# Fitting a nanobody to a phosphopantetheinyl transferase

How can one binder satisfy a site where tryptophan rings and aliphatic side chains lie among acids, bases and histidines? Nonpolar surfaces need a close fit, while polar groups that lose their water need new partners. The target posing this problem is a 4-phosphopantetheinyl transferase family protein from Mucilaginibacter.

Target sequence: MCLISTGNDIVALDLTDIKRTEQGRFYTQILSNSEQKLYQQVSCPQLPFNQYVWLLWSAKESAYKYLKRLTPELVFSPTQIIIQSLKAPNRSGNDVNVTLWESTCDGEFYSGTIVHLSSTLYFRSKTSASWIATVVDQNESFKNIYWGVKSITENSVESQSAEARYFLIDKLRPYFNDLHFKKSLIGYPVIFNNGNELNIPVSIAHHGNYVSYSFVLDQAKLLSDNCEVDWTA

Starting nanobody: QVQLVESGGGLVQPGGSLRLSCVASGFTISFYGMNWFRQAPGKEREFVAGVSFMSDSTYYADSVKGRFTVSRDDAKNTVYLQMNSLKPEDTGVYYCKRGESFDGPDLWGQGTQVTVSS

Backbone model:
């Protein structure tokens, strides 16, 4: 567990261009031939092709972020990160709360497998009418993976980045008392508590009016080490 | 080797025009939003303009709307900033930045100087 990575992504659907997305000269830069055939085979009526393109994009970018932490020289090449399987959720994402969603709230999502060279990863994607959020992990269970999405009102690039950091810190604050965020030398986020680097993989992403996080936390280990319950509110 | 290199800066009179270029090497810009920032002496770096990967949308700081135009040419791996009706307050070093949808590695160019003075 301590040697694992994390990676996530968020796509604001209102910032995508449906007509451009559905042009062959565009989507073939993202989807391999096998992924184009996969769409037809999965028979996913609640997922239009333009959203399929961006769902797979979000899975590929999430996988890249996961792998880049382990292999710093990796260059992003979407057609070399291959989604091999996709399973749709039982229910549409149209009724998901577009302003706040977190993995602790429900378990219905798209899921599947990703292959890059000798690595196999798993992904989960939550959709709403307004966004697609994706997280990857090396284990299909996603047991210790926490991820979520919220909307923001100020959407400058600076505000997006700051709000993504605040969202992550807010979710870790119940477990730690003096958190601050830094970037590693190669740019991925690292969390410190009381001046010491935490061995907790974290990832953040932002797009348009949405920010998202993912992190790996073994609550059983945390509870045995230094958790206290405060019954006074 | 991954880098961004800006060019096209210079000295221009108020009301004049300049066209900046940002050439990427070591990666393709096709999958990235691309942004321009500027820094005036003694001030912090500020956003100027950007172009999205996921759509053809362009975005501008209020101070440059209607005067500046950002564009991309993916075949040449290049981003442009056409600056018209230049003002002395547009003076500064202009930087190209690769846009990310996440708080990942920063990639900045080294910058090109733009000076607007009479």
């Amino acid at each position: 567990m301590c040697l694992i990575s994390t990676g996530n992504d968020i796509v604001a659907l209102d910032l995508t261009d449906i007509k451009r997305t559905e042009q062959g000269r565009f989507y073939t830069q993202i989807l391999s031939n096998s992924e184009q055939k996969l769409y037809q085979q999965v028979s996913c009526p609640q997922l239009p092709f333009n959203q399929y393109v961006w769902l797979l994009w979000s899975a590929k970018e999430s996988a890249y972020k996961y792998l880049k932490r382990l292999t710093p020289e990796l260059v992003f090449s979407p057609t070399q990160i291959i989604i091999q399987s996709l399973k749709a959720p039982n229910r549409s994402g149209n009724d998901v709360n577009v302003t706040l969603w977190e993995s602790t709230c429900d378990g219905e999502f798209y899921s599947g497998t990703i292959v890059h060279l000798s690595s196999t990863l798993y992904f989960r994607s939550k959709t709403s009418a307004s966004w697609i959020a994706t997280v990857v992990d090396q284990n299909e269970s996603f047991k210790n993976i926490y991820w979520g999405v919220k909307s923001i009102t100020e959407n400058s690039v600076e505000s997006q980045s700051a709000e993504a950091r605040y969202f992550l810190i807010d979710k870790l604050r119940p477990y730690f008392n003096d958190l601050h965020f830094k970037k590693s030398l190669i740019g991925y986020p690292v969390i410190f508590n009381n001046g010491n680097e935490l061995n907790i993989p974290v990832s953040i992403a932002h797009h348009g009016n949405y920010v998202s996080y993912s992190f790996v936390l073994d609550q059983a280990k945390l509870l045995s080490d230094n958790c206290e319950v405060d019954w006074t509110a | 080797q991954v880098q961004l290199v800006e060019s096209g800066g210079g000295l221009v009179q108020p009301g004049g025009s300049l066209r900046l270029s940002c050439v990427a090497s070591g990666f393709t810009i096709s999958f990235y939003g691309m942004n321009w920032f500027r820094q005036a002496p003694g001030k912090e770096r500020e956003f100027v303009a950007g172009v999205s990967f996921m759509s053809d949308s362009t975005y501008y700081a209020d101070s440059v709307k209607g005067r500046f135009t950002v564009s991309r040419d993916d075949a040449k791996n290049t981003v442009y900033l056409q600056m018209n009706s230049l003002k002395p307050e547009d003076t500064g070093v202009y930087y190209c930045k690769r846009g990310e949808s996440f708080d990942g590695p920063d990639l900045w160019g080294q910058g090109t100087q733009v000076t607007v003075s009479s």

All structures and outcomes here come from computation, not laboratory measurement. Numbering runs sequentially along each chain rather than following an antibody scheme, and residues belong to the binder unless assigned to the target. Each mutant is built on and compared with the reference, the best design so far.

## 1. S57Y/F102Y/D103R

What happens when CDR2 gains a tyrosine while CDR3 gains a hydroxyl and reverses a charge?

Result: The mutant is a better predicted binder and becomes the reference. The pose shifts. D103 paired with target R165 and K183, whereas R103 pairs with target E61 and lies against target Y64 and F76. Residue 102 moves from target E61, K65 and A205 to target K183, P189, I204 and H206. Y57 newly reaches target L15. The CDR3 neighbours roughly trade places, plausibly matching the site better, though this mutant cannot apportion credit.

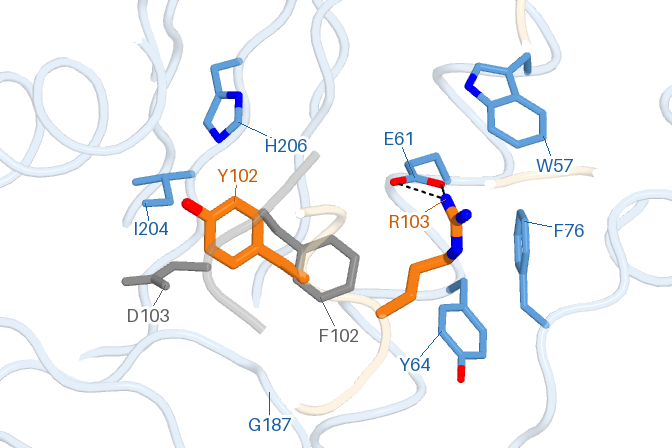
D103R and F102Y near target E61, Y64 and I204, with the old binder laid onto the new pose; old side chains are gray, new ones orange and target residues blue. Throughout, dashed lines are the polar contacts of just the one model drawn; the discussion ignores those that don't recur across predictions.

## 2. Y102F

Does the hydroxyl at CDR3 position 102 matter?

Result: Removing it is expected to enhance affinity, and the swap is kept. The ring loses target H206 but stays against target K183, P189 and I204, while binder E100 gains hydrogen bonds to target S161 and H206. Proline, isoleucine and the lysine's hydrocarbon stem probably suit a wholly nonpolar ring.

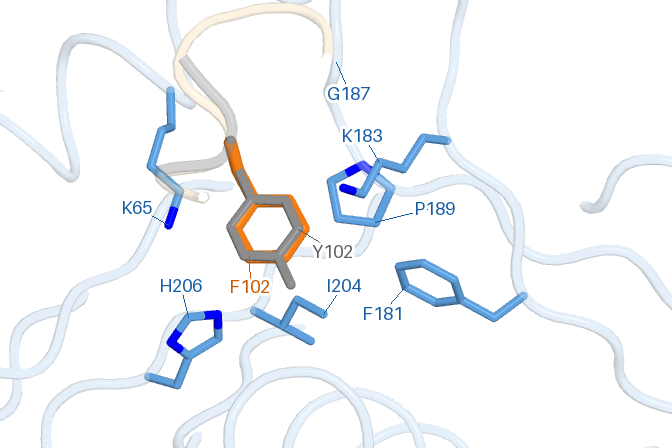
Y102F beside target K183, P189, I204 and H206.

## 3. S30Y/F31M/F102R

What if CDR1 takes tyrosine and methionine, and CDR3 another arginine?

Result: The combination is predicted to be very damaging. In the reference, S30 grazes target Q29, and F31 contacts target Q29, W57, F76 and P78. The mutant cannot be placed reliably, so its contacts are unknown. Losing both packed phenylalanines is a plausible cause.

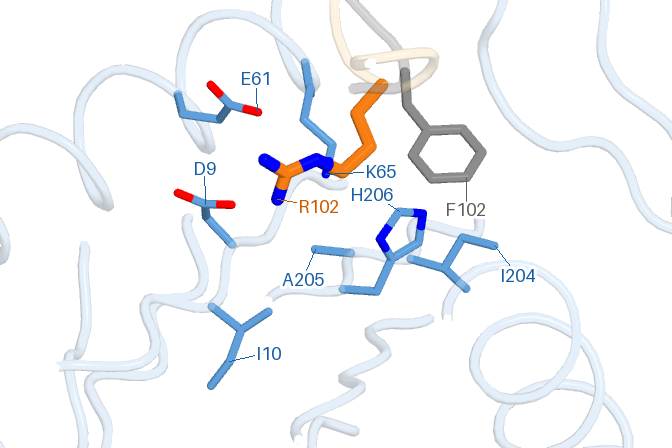
F102R near target E61, K65 and I204, with the mutant laid onto the reference pose.

## 4. F102L/G104N

How does CDR3 respond to leucine for its ring and asparagine for its glycine?

Result: This is a much poorer predicted binder, with no dependable binding geometry. Leucine may fit target P189 and I204 less well, and asparagine may restrict the backbone where G104 skims target I186 and G187. The effects are not separated here.

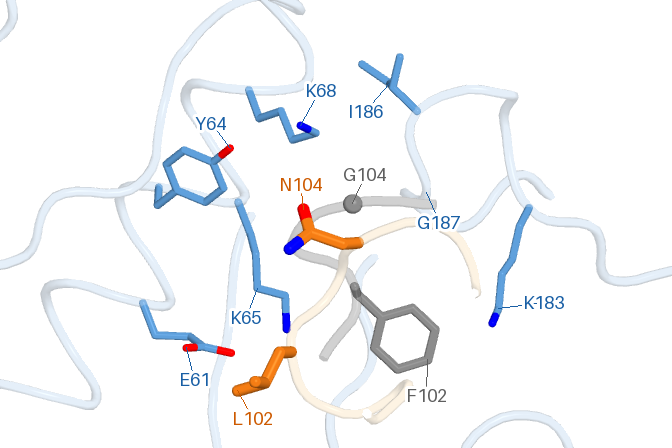
F102L and G104N near target K65, K183 and I186, with the mutant overlaid on the reference pose.

## 5. S55L/S101N

What follows from enlarging a serine in both CDR2 and CDR3?

Result: Expected affinity falls sharply. S55 hydrogen-bonds to the target's L15 backbone and nestles against target T16 and D17, while S101 only brushes target E61 and K65. Leucine's side chain cannot make that bond, but the mutant's placement is too uncertain to confirm this explanation.

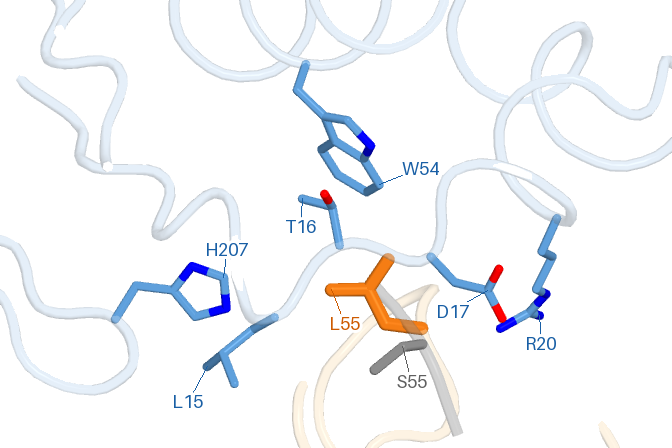
S55L beside target L15, T16 and D17.

## 6. F102L

What does leucine at 102 do alone?

Result: This single swap is predicted to be strongly damaging. Leucine keeps target I204 and reaches target H206 but lets go of target K183 and P189. Framework residue F47 also loses target V157. Hydrophobicity alone seems insufficient without the ring's reach and flat face.

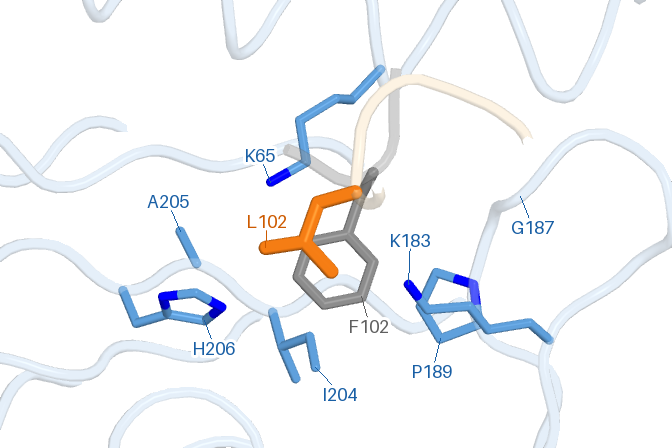
F102L with target K183, P189, I204 and H206.

## 7. S30H

How does histidine fare at this peripheral CDR1 position?

Result: The mutant is a far poorer predicted binder. Where serine hardly met target Q29, histidine hydrogen-bonds to it and rests against target F26. These local gains do not explain the outcome. However, S55 loses target T16 and Y57 loses target L15, suggesting that bulk here unsettles CDR2.

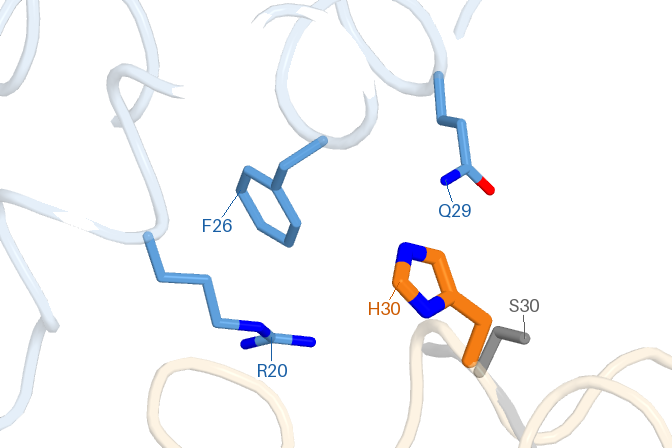
S30H near target R20, F26 and Q29.

## 8. T28S/S52D

What comes of trimming a CDR1 threonine and adding an acid to CDR2?

Result: The pair is predicted to be advantageous, and both swaps enter the reference. Residue 28 has no lasting target contact before or after. S52 had none either, but D52 hydrogen-bonds to target H207, whose ring can donate to a carboxylate. Y59 also gains target N155 and Q160, and F31 gains target I30. D52 is the likelier contributor, though it is not tested alone.

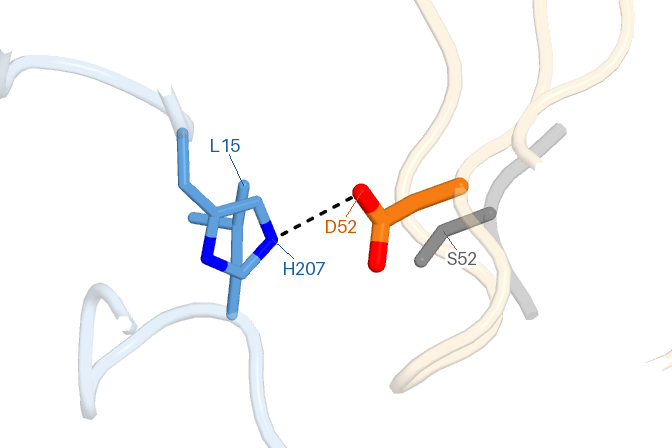
S52D beside target L15 and H207.

## 9. S30R/G104R/D106P

What if CDR1 and CDR3 each gain arginine, and a CDR3 acid becomes proline?

Result: These swaps are expected to reduce affinity greatly. R30 engages target F26 and Q29, but R104, like glycine, only skims target I186 and G187. Proline forfeits D106's salt bridge to target K183, and E100 loses its hydrogen bonds to target S161 and H206. Disrupting this polar network probably contributes.

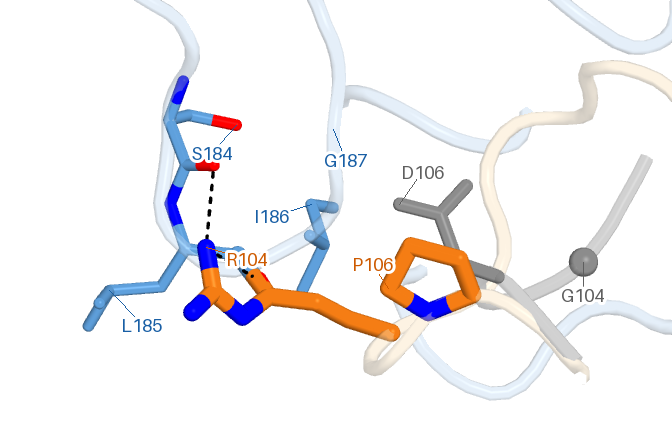
G104R and D106P near target L185, I186 and G187, with the old binder laid onto the new pose.

## 10. D52Y/D56H/F102I

How do rings in place of CDR2 acids combine with isoleucine in CDR3?

Result: Predicted binding is much poorer, and no trustworthy pose emerges. D56 had little contact with target R20, so the stronger suspects are removal of the carboxylate facing target H207 and of the ring against target P189.

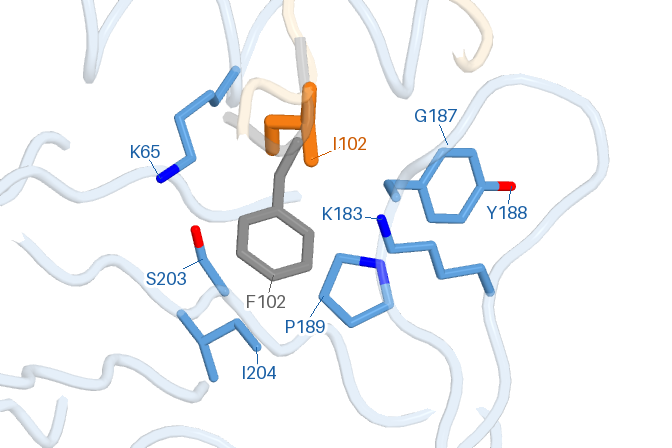
F102I among target K183, P189 and I204.

## 11. M54S/R103L

What happens when a CDR2 position turns polar and a CDR3 position turns nonpolar?

Result: A large loss of affinity is predicted. Serine hydrogen-bonds to target H207 and the target's L15 backbone but gives up methionine's packing against target V11 and W57. L103 settles against target Y64, K65, K68 and Y188, without the salt bridge to target E61, and F102 loses target K183 and P189. Either swap could be responsible.

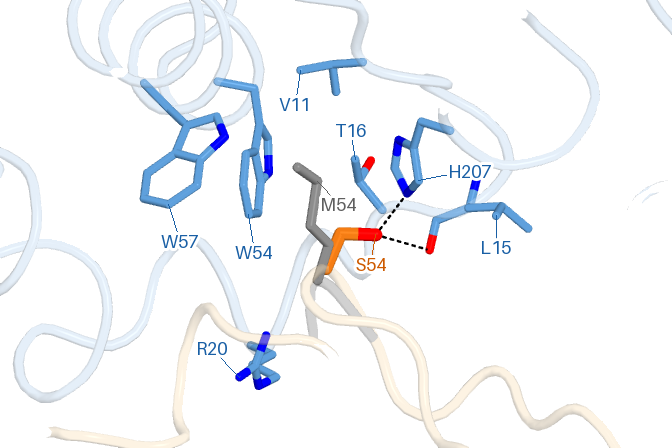
M54S with target V11, L15, W54, W57 and H207.

## 12. Y59S/S101Q

What is the effect of shortening a CDR2 side chain while lengthening one in CDR3?

Result: Together the swaps are predicted to be highly damaging. Y59 lay against target N155 and V157 and hydrogen-bonded to target Q160; serine retains none of this. Q101 approaches more of the target than serine did, but only glancingly, and E100 loses its hydrogen bond to target H206. Loose contacts apparently do not repay these losses.

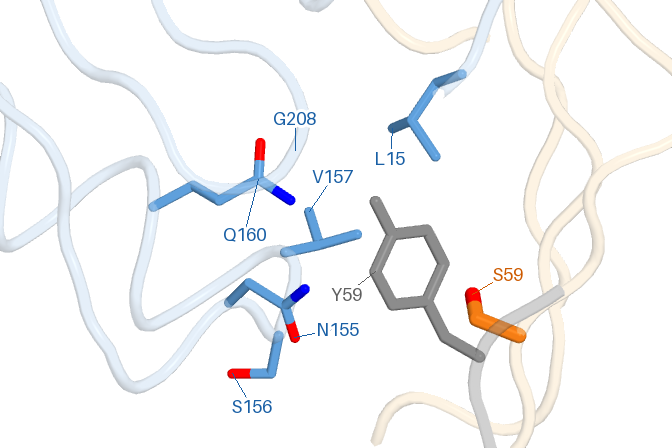
Y59S near target N155, V157 and Q160.

## 13. F31L/G104S

How do leucine in CDR1 and serine in CDR3 perform together?

Result: They give a much poorer predicted binder. L31 keeps target I30 and W57 and adds target F26, but loses target Q29 and P78. S104 finds no stable partner, and E100 loses its links to target S161 and K183. Altered packing, reduced backbone freedom or both may be at work.

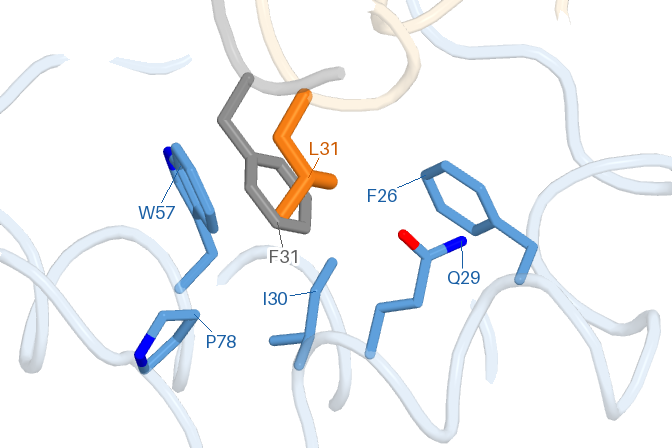
F31L among target F26, Q29, I30, W57 and P78.

## 14. F53P

What does proline do in place of this CDR2 phenylalanine?

Result: It is expected to reduce affinity severely. F53 lies against target W54 and W57, and its backbone hydrogen-bonds to target R20. Proline holds none of these contacts, and nearby S55 loses its packing against target T16 and D17. The swap probably both removes aromatic packing and reshapes the loop.

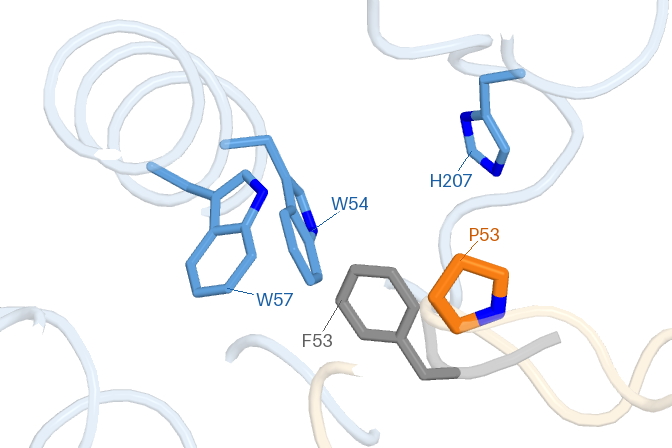
F53P beside target W54, W57 and H207.

## 15. R103D

What happens when CDR3 position 103 returns to its original aspartate?

Result: The reversal is predicted to be very damaging. Aspartate regains a salt bridge to target R165 but abandons arginine's bridge to target E61 and its packing against target W57, Y64 and F76. D103 also contacts target K183, which F102 loses. This isolates the value of arginine, which probably combines charge pairing with aromatic contact while leaving room for F102.

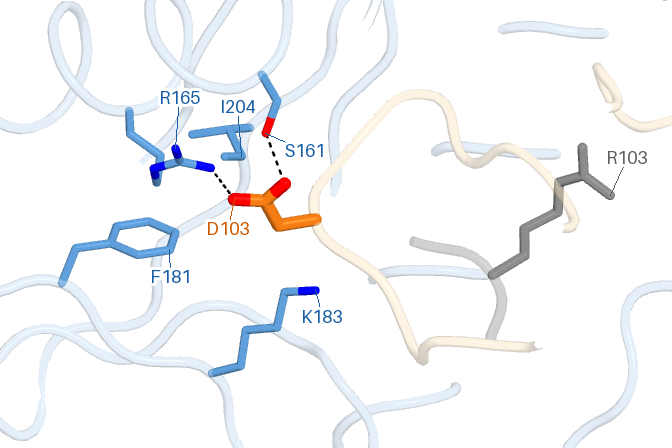
R103D near target R165, K183 and I204, with the old binder laid onto the new pose.

## What this target wants

The best design overall is mutant 8, a far better predicted binder than the start, carrying T28S/S52D/S57Y/D103R.

Final sequence: QVQLVESGGGLVQPGGSLRLSCVASGFSISFYGMNWFRQAPGKEREFVAGVDFMSDYTYYADSVKGRFTVSRDDAKNTVYLQMNSLKPEDTGVYYCKRGESFRGPDLWGQGTQVTVSS

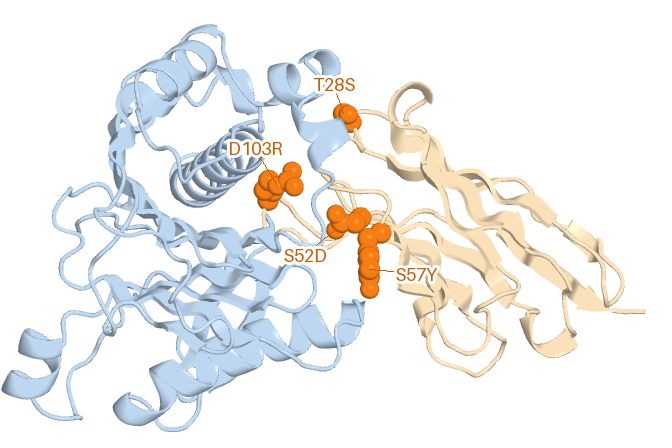
The final complex, with the target pale blue, the binder pale orange and side chains that differ from the start as orange spheres.

The predictions favor large nonpolar side chains at binder positions 31, 53 and 54, gathered around target W57. In CDR3 they favor phenylalanine at 102, against target P189 and I204, and arginine at 103, facing target E61. Single swaps directly support F53, F102, R103 and the small S30; the other preferences rest on combined swaps and modelled contacts.

Around this core, the predictions favor short hydrogen-bonding residues at 52 and 55, tyrosines at 57 and 59 near target N155, and acids at 100 and 106 paired with target K183. They disfavor bulk at 30, proline at 53, nonaromatic residues at 102 and, less certainly, any replacement of G104. A new local contact is no sign of better predicted affinity when established contacts elsewhere are lost.